# Mutating a minibinder against a DUF4789 protein

The target was a DUF4789 domain-containing protein from Ditrysia.

Target sequence: MANKQNRQPVYIPSICPENELLYPGDQADDWICDCRPGHLYHPTTDKCWPAYREGPCGSGQYIVLPDNSSVPVCVRNPCLVEGFVVWNGKCEVLGNSCGEKFPISLLSIDAVTLKVACVRLDEVESRFSLNVQSTCLAGSKRNIKSKC

Starting minibinder: NKYKLNFVKKTREIIDEVLKGPASRRQLELLQLILKGLWLAKKKKYSDDEKEREELAKEVEEIRQEIKNSGYKTYLEAFEEDMAAIQ

Modelled complex:
């Protein structure tokens, strides 16, 4: 079995649709396309969209995963401006620094909770390993399509 | 919070690409260099110790050369534009 030890994450998802990555499936040699970390599957458009971005929603809205739900919804962005989110009571741009120590933390979307968080840049590297990514998170394509 | 980094458009586009996930591992490494260089430049700006400022300037220049030597022109341009904004 060539390259069994080389089942390292595929950083570039060349065979999956936009905003999807190739993840290990349920079988030992199975691979499945599903949303990138921080992305949500929107059934109406049949696409994955980055969380807390306008995506398939209307102006002044963004797509989020409600608590206790597997299916994302469009809600009003309190900041009304694309790319801004509420952080510590203020509107902040996703991608701004949010820590004082190196390595810098950036305001982004937590890959597990799918909520806005202050994420250390070295934790972004864990997104290159498919074996640490849960394969059936709420908001994923597999979960929403009942294929877990 | 005096070391909080605000980024020019080019750098924010790079950060967005990395955070959304299409960027390569090398691009992530170069972003880390950019952020380290900007952090050190801010540390230099607020230092009252001339010897410390000289040492930080040397570190920043080493980082600049590493970004330049990568061949990623957009990353170097983003770094230089943000460096100018810190002044």
């Amino acid at each position: 079995m060539a390259n069994k030890q080389n089942r390292q994450p595929v950083y570039i998802p060349s065979i999956c649709p936009e905003n999807e990555l190739l993840y290990p499936g349920d079988q030992a040699d199975d691979w499945i396309c599903d949303c990138r970390p921080g992305h949500l599957y929107h059934p109406t458009t049949d696409k994955c969209w980055p969380a807390y971005r306008e995506g398939p929603c209307g102006s002044g809205q963004y797509i989020v995963l409600p608590d206790n739900s597997s299916v994302p919804v469009c809600v009003r962005n309190p900041c009304l401006v694309e790319g801004f989110v509420v952080w510590n009571g203020k509107c902040e741009v996703l991608g701004n620094s949010c820590g004082e120590k190196f390595p810098i933390s950036l305001l982004s979307i937590d890959a597990v909770t799918l909520k806005v968080a202050c994420v250390r840049l070295d934790e972004v590297e864990s997104r290159f390993s498919l074996n640490v990514q849960s394969t059936c998170l709420a908001g994923s394509k597999r979960n929403i399509k009942s294929k877990c | 919070n005096k070391y909080k980094l605000n980024f020019v458009k080019k750098t924010r586009e790079i950060i967005d690409e990395v955070l959304k996930g299409p960027a390569s591992r090398r691009q992530l490494e170069l972003l880390q260099l950019i952020l380290k260089g900007l952090w050190l430049a801010k540390k230099k700006k607020y230092s009252d110790d001339e010897k410390e400022r000289e040492e930080l300037a040397k570190e920043v220049e080493e980082i600049r050369q590493e970004i330049k030597n990568s061949g990623y022109k957009t990353y170097l341009e983003a770094f230089e534009e943000d460096m100018a904004a810190i002044q």

Every structure and binding effect described here was computed rather than measured.

## 1. K36V

K36V weakened predicted binding. In the starting design, K36 on the binder's second helix lay against the target's F102, and with valine there was no reliable bound pose. Lysine's long side chain may reach an aromatic ring that a short, branched valine cannot.

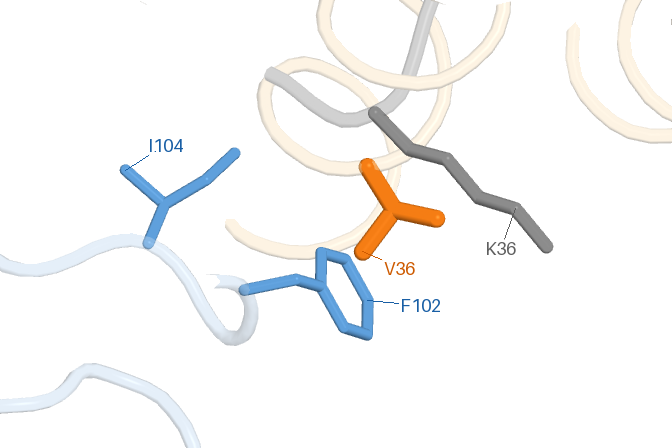
K36V beside target F102 and I104, with the old side chain in gray, the new one in orange and target residues in blue. Dashes in these pictures mark polar contacts in a single prediction; only those that persist from model to model count as bonds in the text.

## 2. F7N

F7N likely made a looser binder than the starting design. F7, in the loop before the binder's first helix, had rested on target N96. The mutant could not be placed with confidence, suggesting that a small polar amide is a poor substitute for a broad hydrophobic ring.

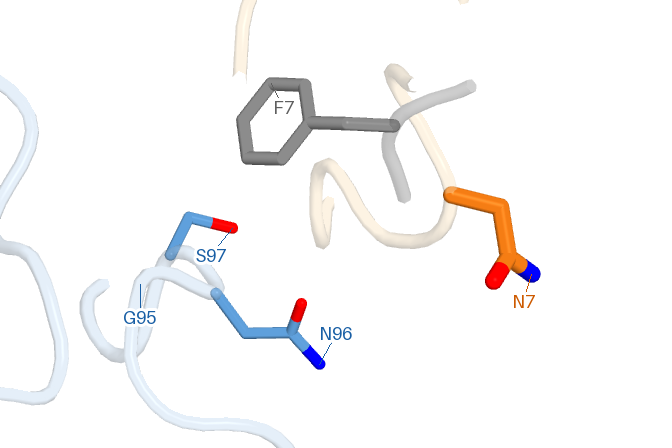
F7N with target G95, N96 and S97.

## 3. F7Q

The sequence containing F7Q was predicted to bind more loosely. Glutamine reaches one carbon farther than asparagine, yet putting it in place of the ring beside target N96 also left the pose uncertain. Extra length apparently did not make up for lost hydrophobic surface, and the starting design stayed ahead.

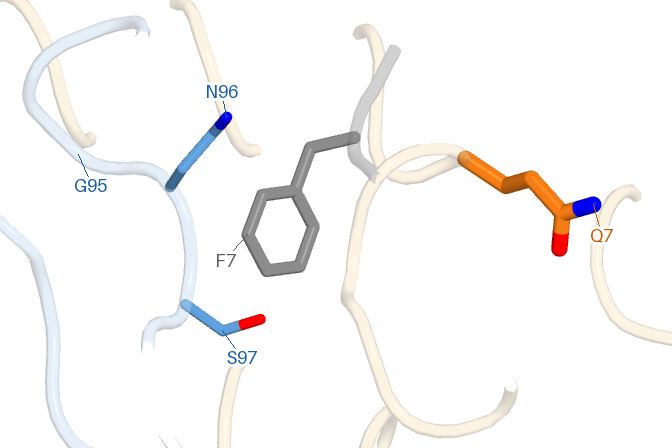
F7Q beside the target loop from G95 to S97.

## 4. K20F

K20F improved predicted binding. K20, at the end of the binder's first helix, had sat near another positive charge, target R53, whereas phenylalanine settled against target S108 and I109. The swap probably both relieved repulsion and added hydrophobic contact.

Elsewhere, binder K4 lost its salt bridge to target E92, and binder F7 shifted from target N96 to S97. K20F was carried forward.

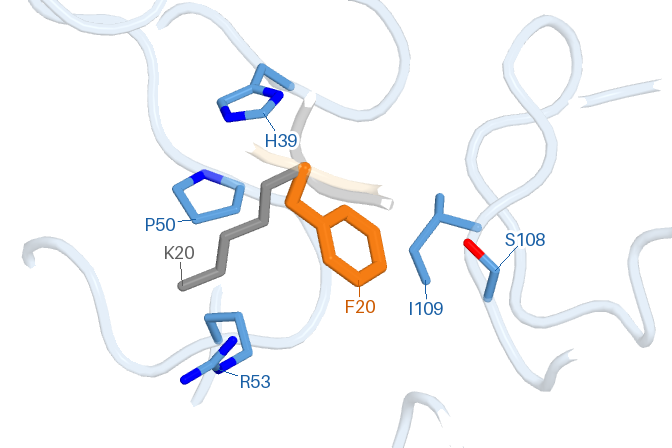
K20F among target H39, P50, R53, S108 and I109.

## 5. I15D

I15D likely made a far looser binder than the best design so far. I15, on the first helix, had nestled against target G95 and L106, and the aspartate version had no dependable pose. Burying a charge against such a nonpolar patch is usually costly, which could explain the drop.

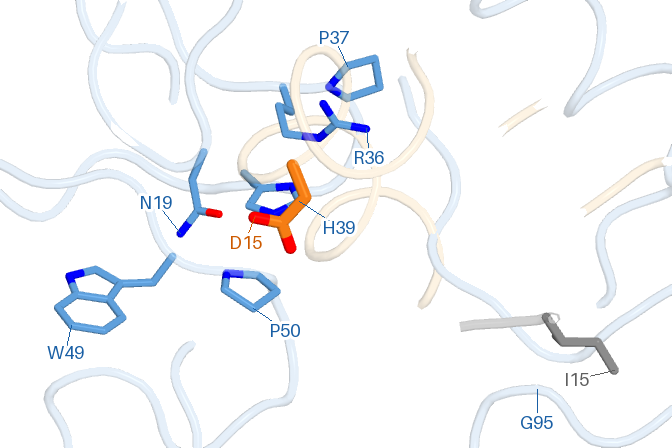
I15D laid onto the earlier design's pose, with target residues including R36, P37, H39 and G95.

## 6. A85E

The sequence containing A85E bound more tightly in the prediction. Position 85, on the binder's fourth helix, made no lasting target contact as either residue, so its own contacts did not explain the gain.

The interface shifted elsewhere. Binder K4 regained its salt bridge to target E92, binder L5 formed a hydrogen bond between its backbone and that of target S97, and binder N6 gained a hydrogen bond to target N96. Binder F7, L19 and F20 lost their packing against target S97, L106 and S108, respectively. A85E was kept alongside K20F.

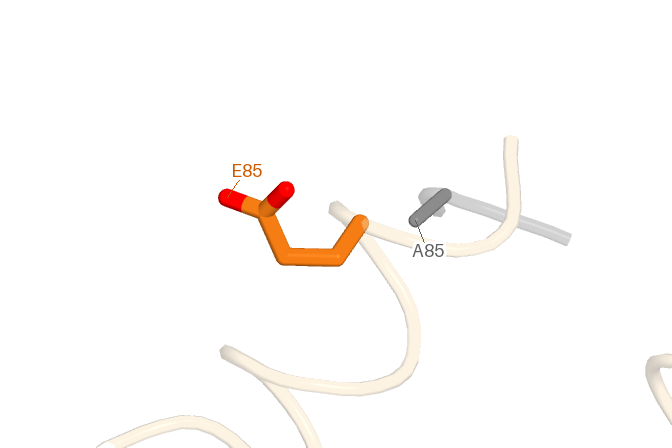
A85E, with no target residue near enough to draw.

## 7. G21V

G21V greatly weakened predicted binding. G21, in the loop after the first helix, had only grazed target Y11 and R36, yet valine left no convincing pose. This turn may need glycine's small size or its unusual freedom of backbone angles.

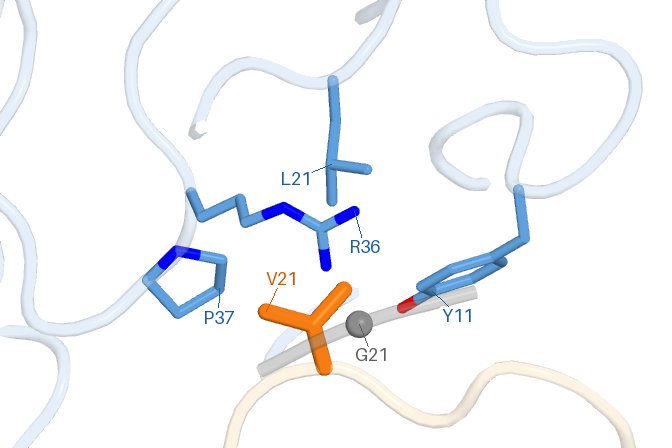
G21V near target Y11, L21, R36 and P37.

## 8. L5Q

L5Q likely loosened the binder's hold. In the opening loop, glutamine preserved the backbone hydrogen bonding to target S97 but gave up leucine's contact with target I104. That points to a contribution from the hydrophobic side chain beyond what the backbone supplied.

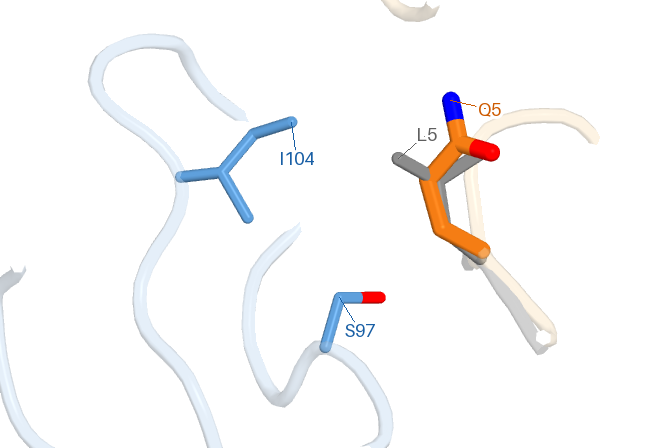
L5Q with target S97 and I104.

## 9. L19H

The sequence containing L19H was predicted to bind far more loosely. L19, on the first helix, had touched target V124 while its backbone hydrogen-bonded to target R127. No trustworthy pose emerged with histidine, whose flat, polar ring probably suited this greasy spot poorly.

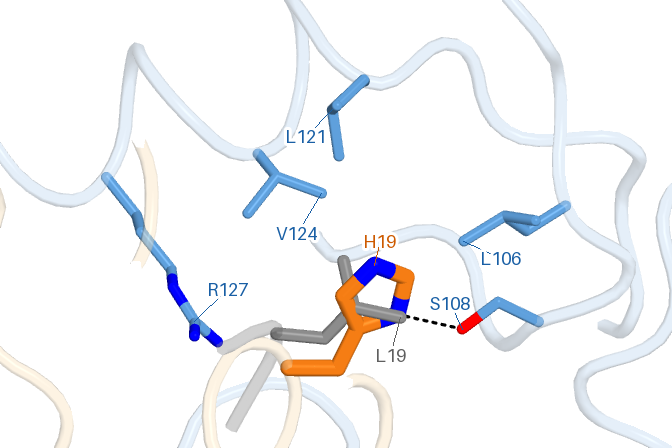
L19H among target L106, S108, L121, V124 and R127.

## 10. L5F, R12F, R25M and Q32N

Together, L5F, R12F, R25M and Q32N weakened predicted binding. Binder F5 still reached target I104 but lost the backbone-to-backbone bond with target S97, while F12 on the first helix lay against target V93, G95 and N96, a stretch arginine had only skimmed.

On the second helix, M25 gave up arginine's salt bridge to target E125, and N32 stayed against target L121. Binder N6 also lost its hydrogen bond to target N96. The lost polar interactions may have outweighed the new packing, though no single mutation could be blamed.

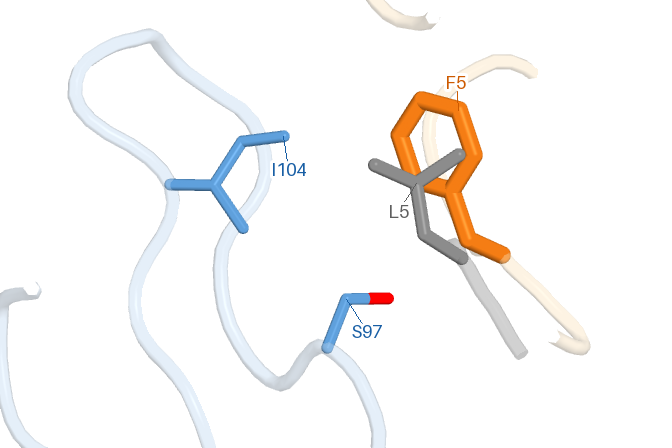
L5F with target S97 and I104.

## 11. L5R, G21F and L31E

L5R, G21F and L31E likely made a much looser binder. Charges replaced the leucines that had met target I104 and, from the second helix, target L121, while a bulky ring replaced the loop glycine. The pose became uncertain, and any of these changes could have contributed.

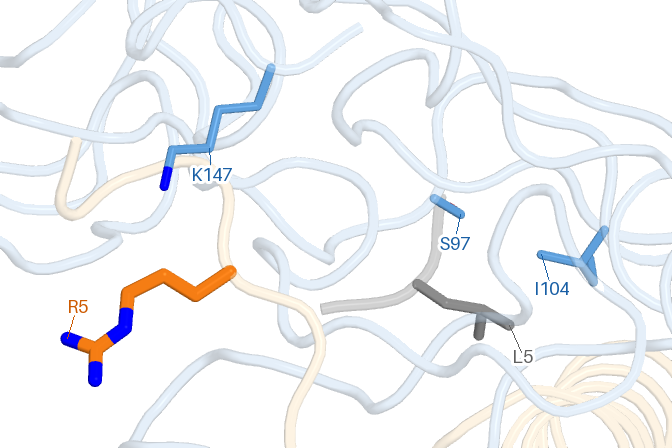
L5R laid onto the earlier design's pose, with target S97, I104 and K147.

## 12. L19V

The sequence containing L19V was expected to bind more loosely. Valine only brushed target L106, S108, L121 and R127, without leucine's packing against target V124 or its backbone bond to R127. Being hydrophobic was apparently not enough here, and leucine's reach and shape seemed to matter too.

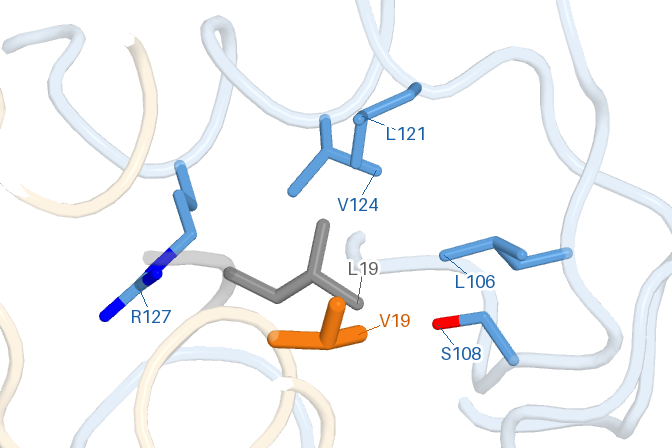
L19V among target L106, S108, L121, V124 and R127.

## 13. N6H, R12M, F20E and L31I

N6H, R12M, F20E and L31I together sharply weakened predicted binding, leaving no reliable pose. Binder N6 had hydrogen-bonded to target N96, binder R12 had made only light contact, and binder L31 had met target L121. Binder F20 had lain against target P37, G38, H39 and I109, so trading that ring for a charge is a plausible cause, but it was not tested alone.

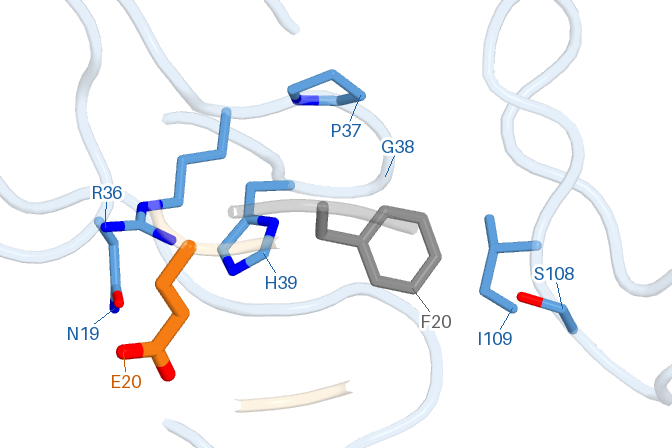
F20E laid onto the earlier design's pose, with target residues including R36, P37, G38, H39 and I109.

## 14. L31F

L31F likely made a looser binder than the best design so far. The ring contacted target L106 instead of L121, and binder L28 lost its contact with target L121 too. Although binder G21 gained a backbone hydrogen bond to target R36, the larger side chain may have disturbed how the second helix sat.

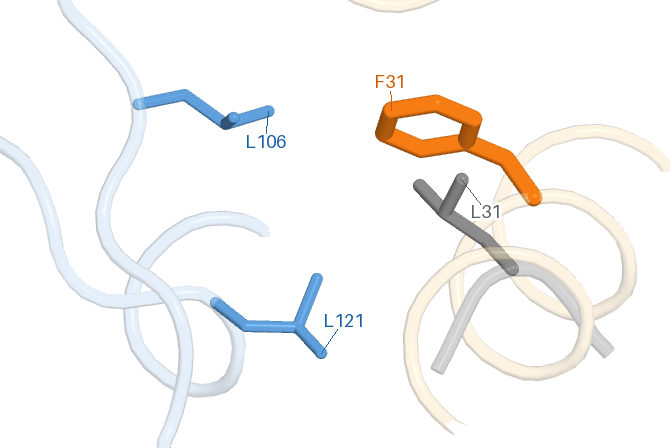
L31F with target L106 and L121.

## 15. F7Y

The sequence containing F7Y bound more loosely in the prediction. Tyrosine stayed against target L106 but lost phenylalanine's packing with target G95 and N96, along with the backbone hydrogen bond to N96. As with the earlier amides, a polar group seemed unwelcome here, even with the ring retained.

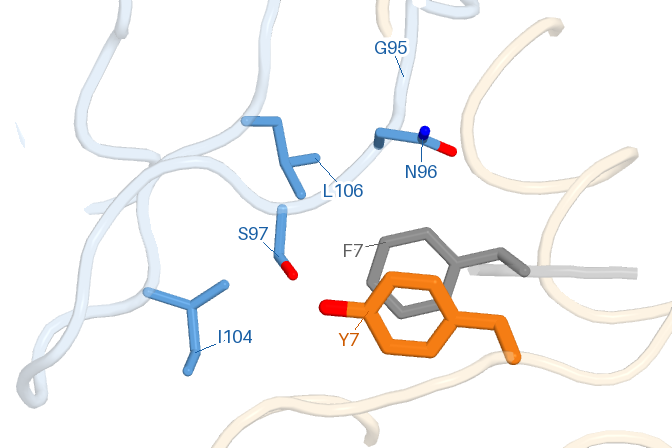
F7Y among target G95, N96, S97, I104 and L106.

## 16. N6L, F7A, L19Y and P22F

N6L, F7A, L19Y and P22F greatly weakened predicted binding. They removed the binder's amide and ring beside target N96, enlarged the residue facing target V124, and replaced the proline resting on target Y11. No dependable pose remained, and the individual effects could not be separated.

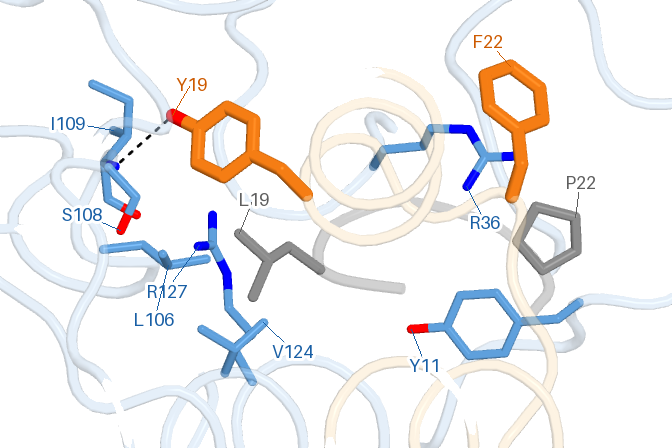
L19Y and P22F with target residues including Y11, R36, V124 and R127.

## 17. L31Y

L31Y likely made a far looser binder. Leucine had fitted against target L121, whereas the tyrosine version could not be placed reliably. Phenylalanine had already hinted at limited room, and a hydroxyl may have added the cost of burying a polar group. The best design so far still carried only K20F and A85E.

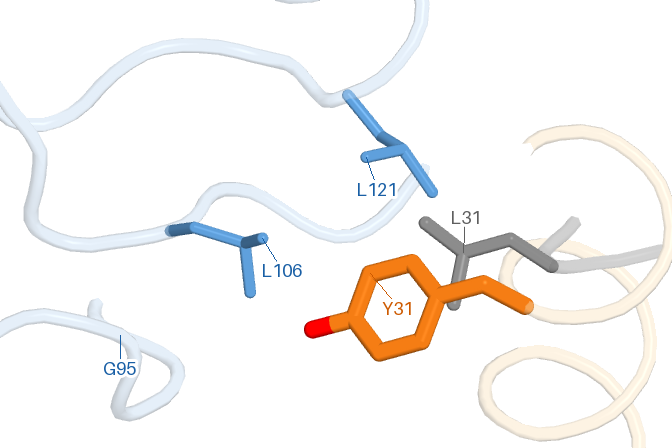
L31Y near target G95, L106 and L121.

## 18. K9E, Q27E, L28V and R53K

The sequence containing the binder mutations K9E, Q27E, L28V and R53K was predicted to bind more tightly. Only position 28, on the second helix, consistently touched the target, with valine meeting target V124 where leucine had met target L121, E125 and F128. Elsewhere, binder E17 gained a salt bridge to target R36, and binder R12 reached target G95.

The smaller side chain or the more negative overall charge may have helped, but neither was isolated. All four mutations were carried forward.

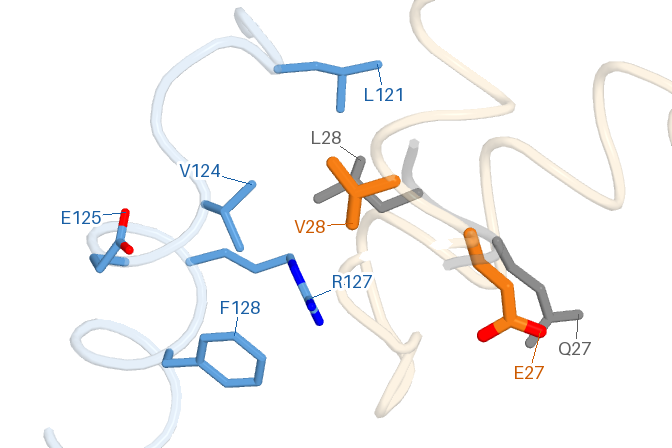
L28V and Q27E beside target L121, V124, E125, R127 and F128.

## 19. V8I, A41L and T74E

V8I, A41L and T74E improved predicted binding and were kept. They sat in the binder's opening loop, second helix and fourth helix, respectively, and none held a target contact before or after. The only contact change was binder F20 parting from target I109, which did not explain the gain. An effect on the binder's own fold is one possibility.

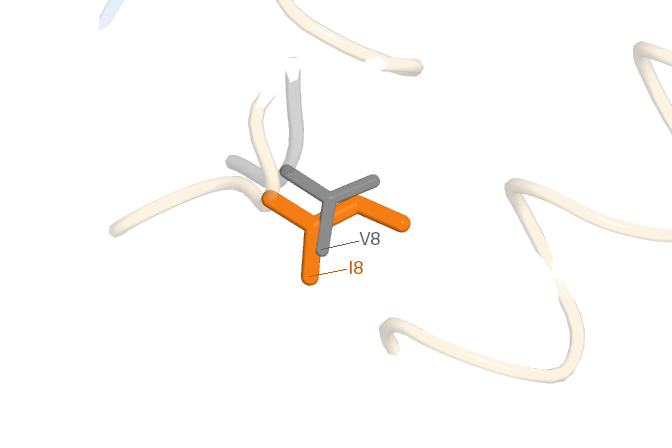
V8I, with no target residue close enough to show.

## What this target wants from a binder

The best design overall came from design 19 and combined V8I, K9E, K20F, Q27E, L28V, A41L, R53K, T74E and A85E. Its interface was modelled with confidence, and its predicted binding was far better than that of the start.

Final sequence: NKYKLNFIEKTREIIDEVLFGPASRREVELLQLILKGLWLLKKKKYSDDEKEKEELAKEVEEIRQEIKNSGYKEYLEAFEEDMAEIQ

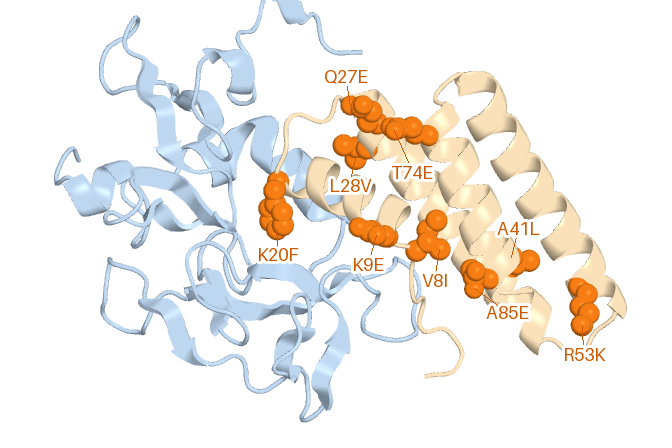
The final complex, with the target in pale blue, the binder in pale orange and side chains that differ from the start as orange spheres.

The predictions favored an opening loop that followed the target from E92 to S97. Binder K4 supplied a salt bridge, and binder L5, N6 and F7 supplied hydrogen bonds. Hydrophobic side chains suited this loop, with leucine at 5 against target I104 and phenylalanine at 7 against target G95, N96 and L106.

On the first helix, they favored isoleucine at 15 against target L106, leucine at 19, and phenylalanine at 20 against target P37 and H39, followed by glycine at 21. The backbone around this turn hydrogen-bonded to target R36 and R127. On the second helix, leucine at 31 suited target L121 and lysine at 36 suited target F102. Binder V28 met target V124, L35 and W39 covered target I104, and binder E17 and R25 paired with target R36 and E125, though none of these was tested alone.

The predictions disfavored polar or charged replacements at binder positions 5, 7, 15 and 19, valine at 19, 21 or 36, aromatic rings at 31, and a positive charge at 20 near target R53. They also favored some mutations away from the interface, several of them to glutamate, for reasons the contacts left open.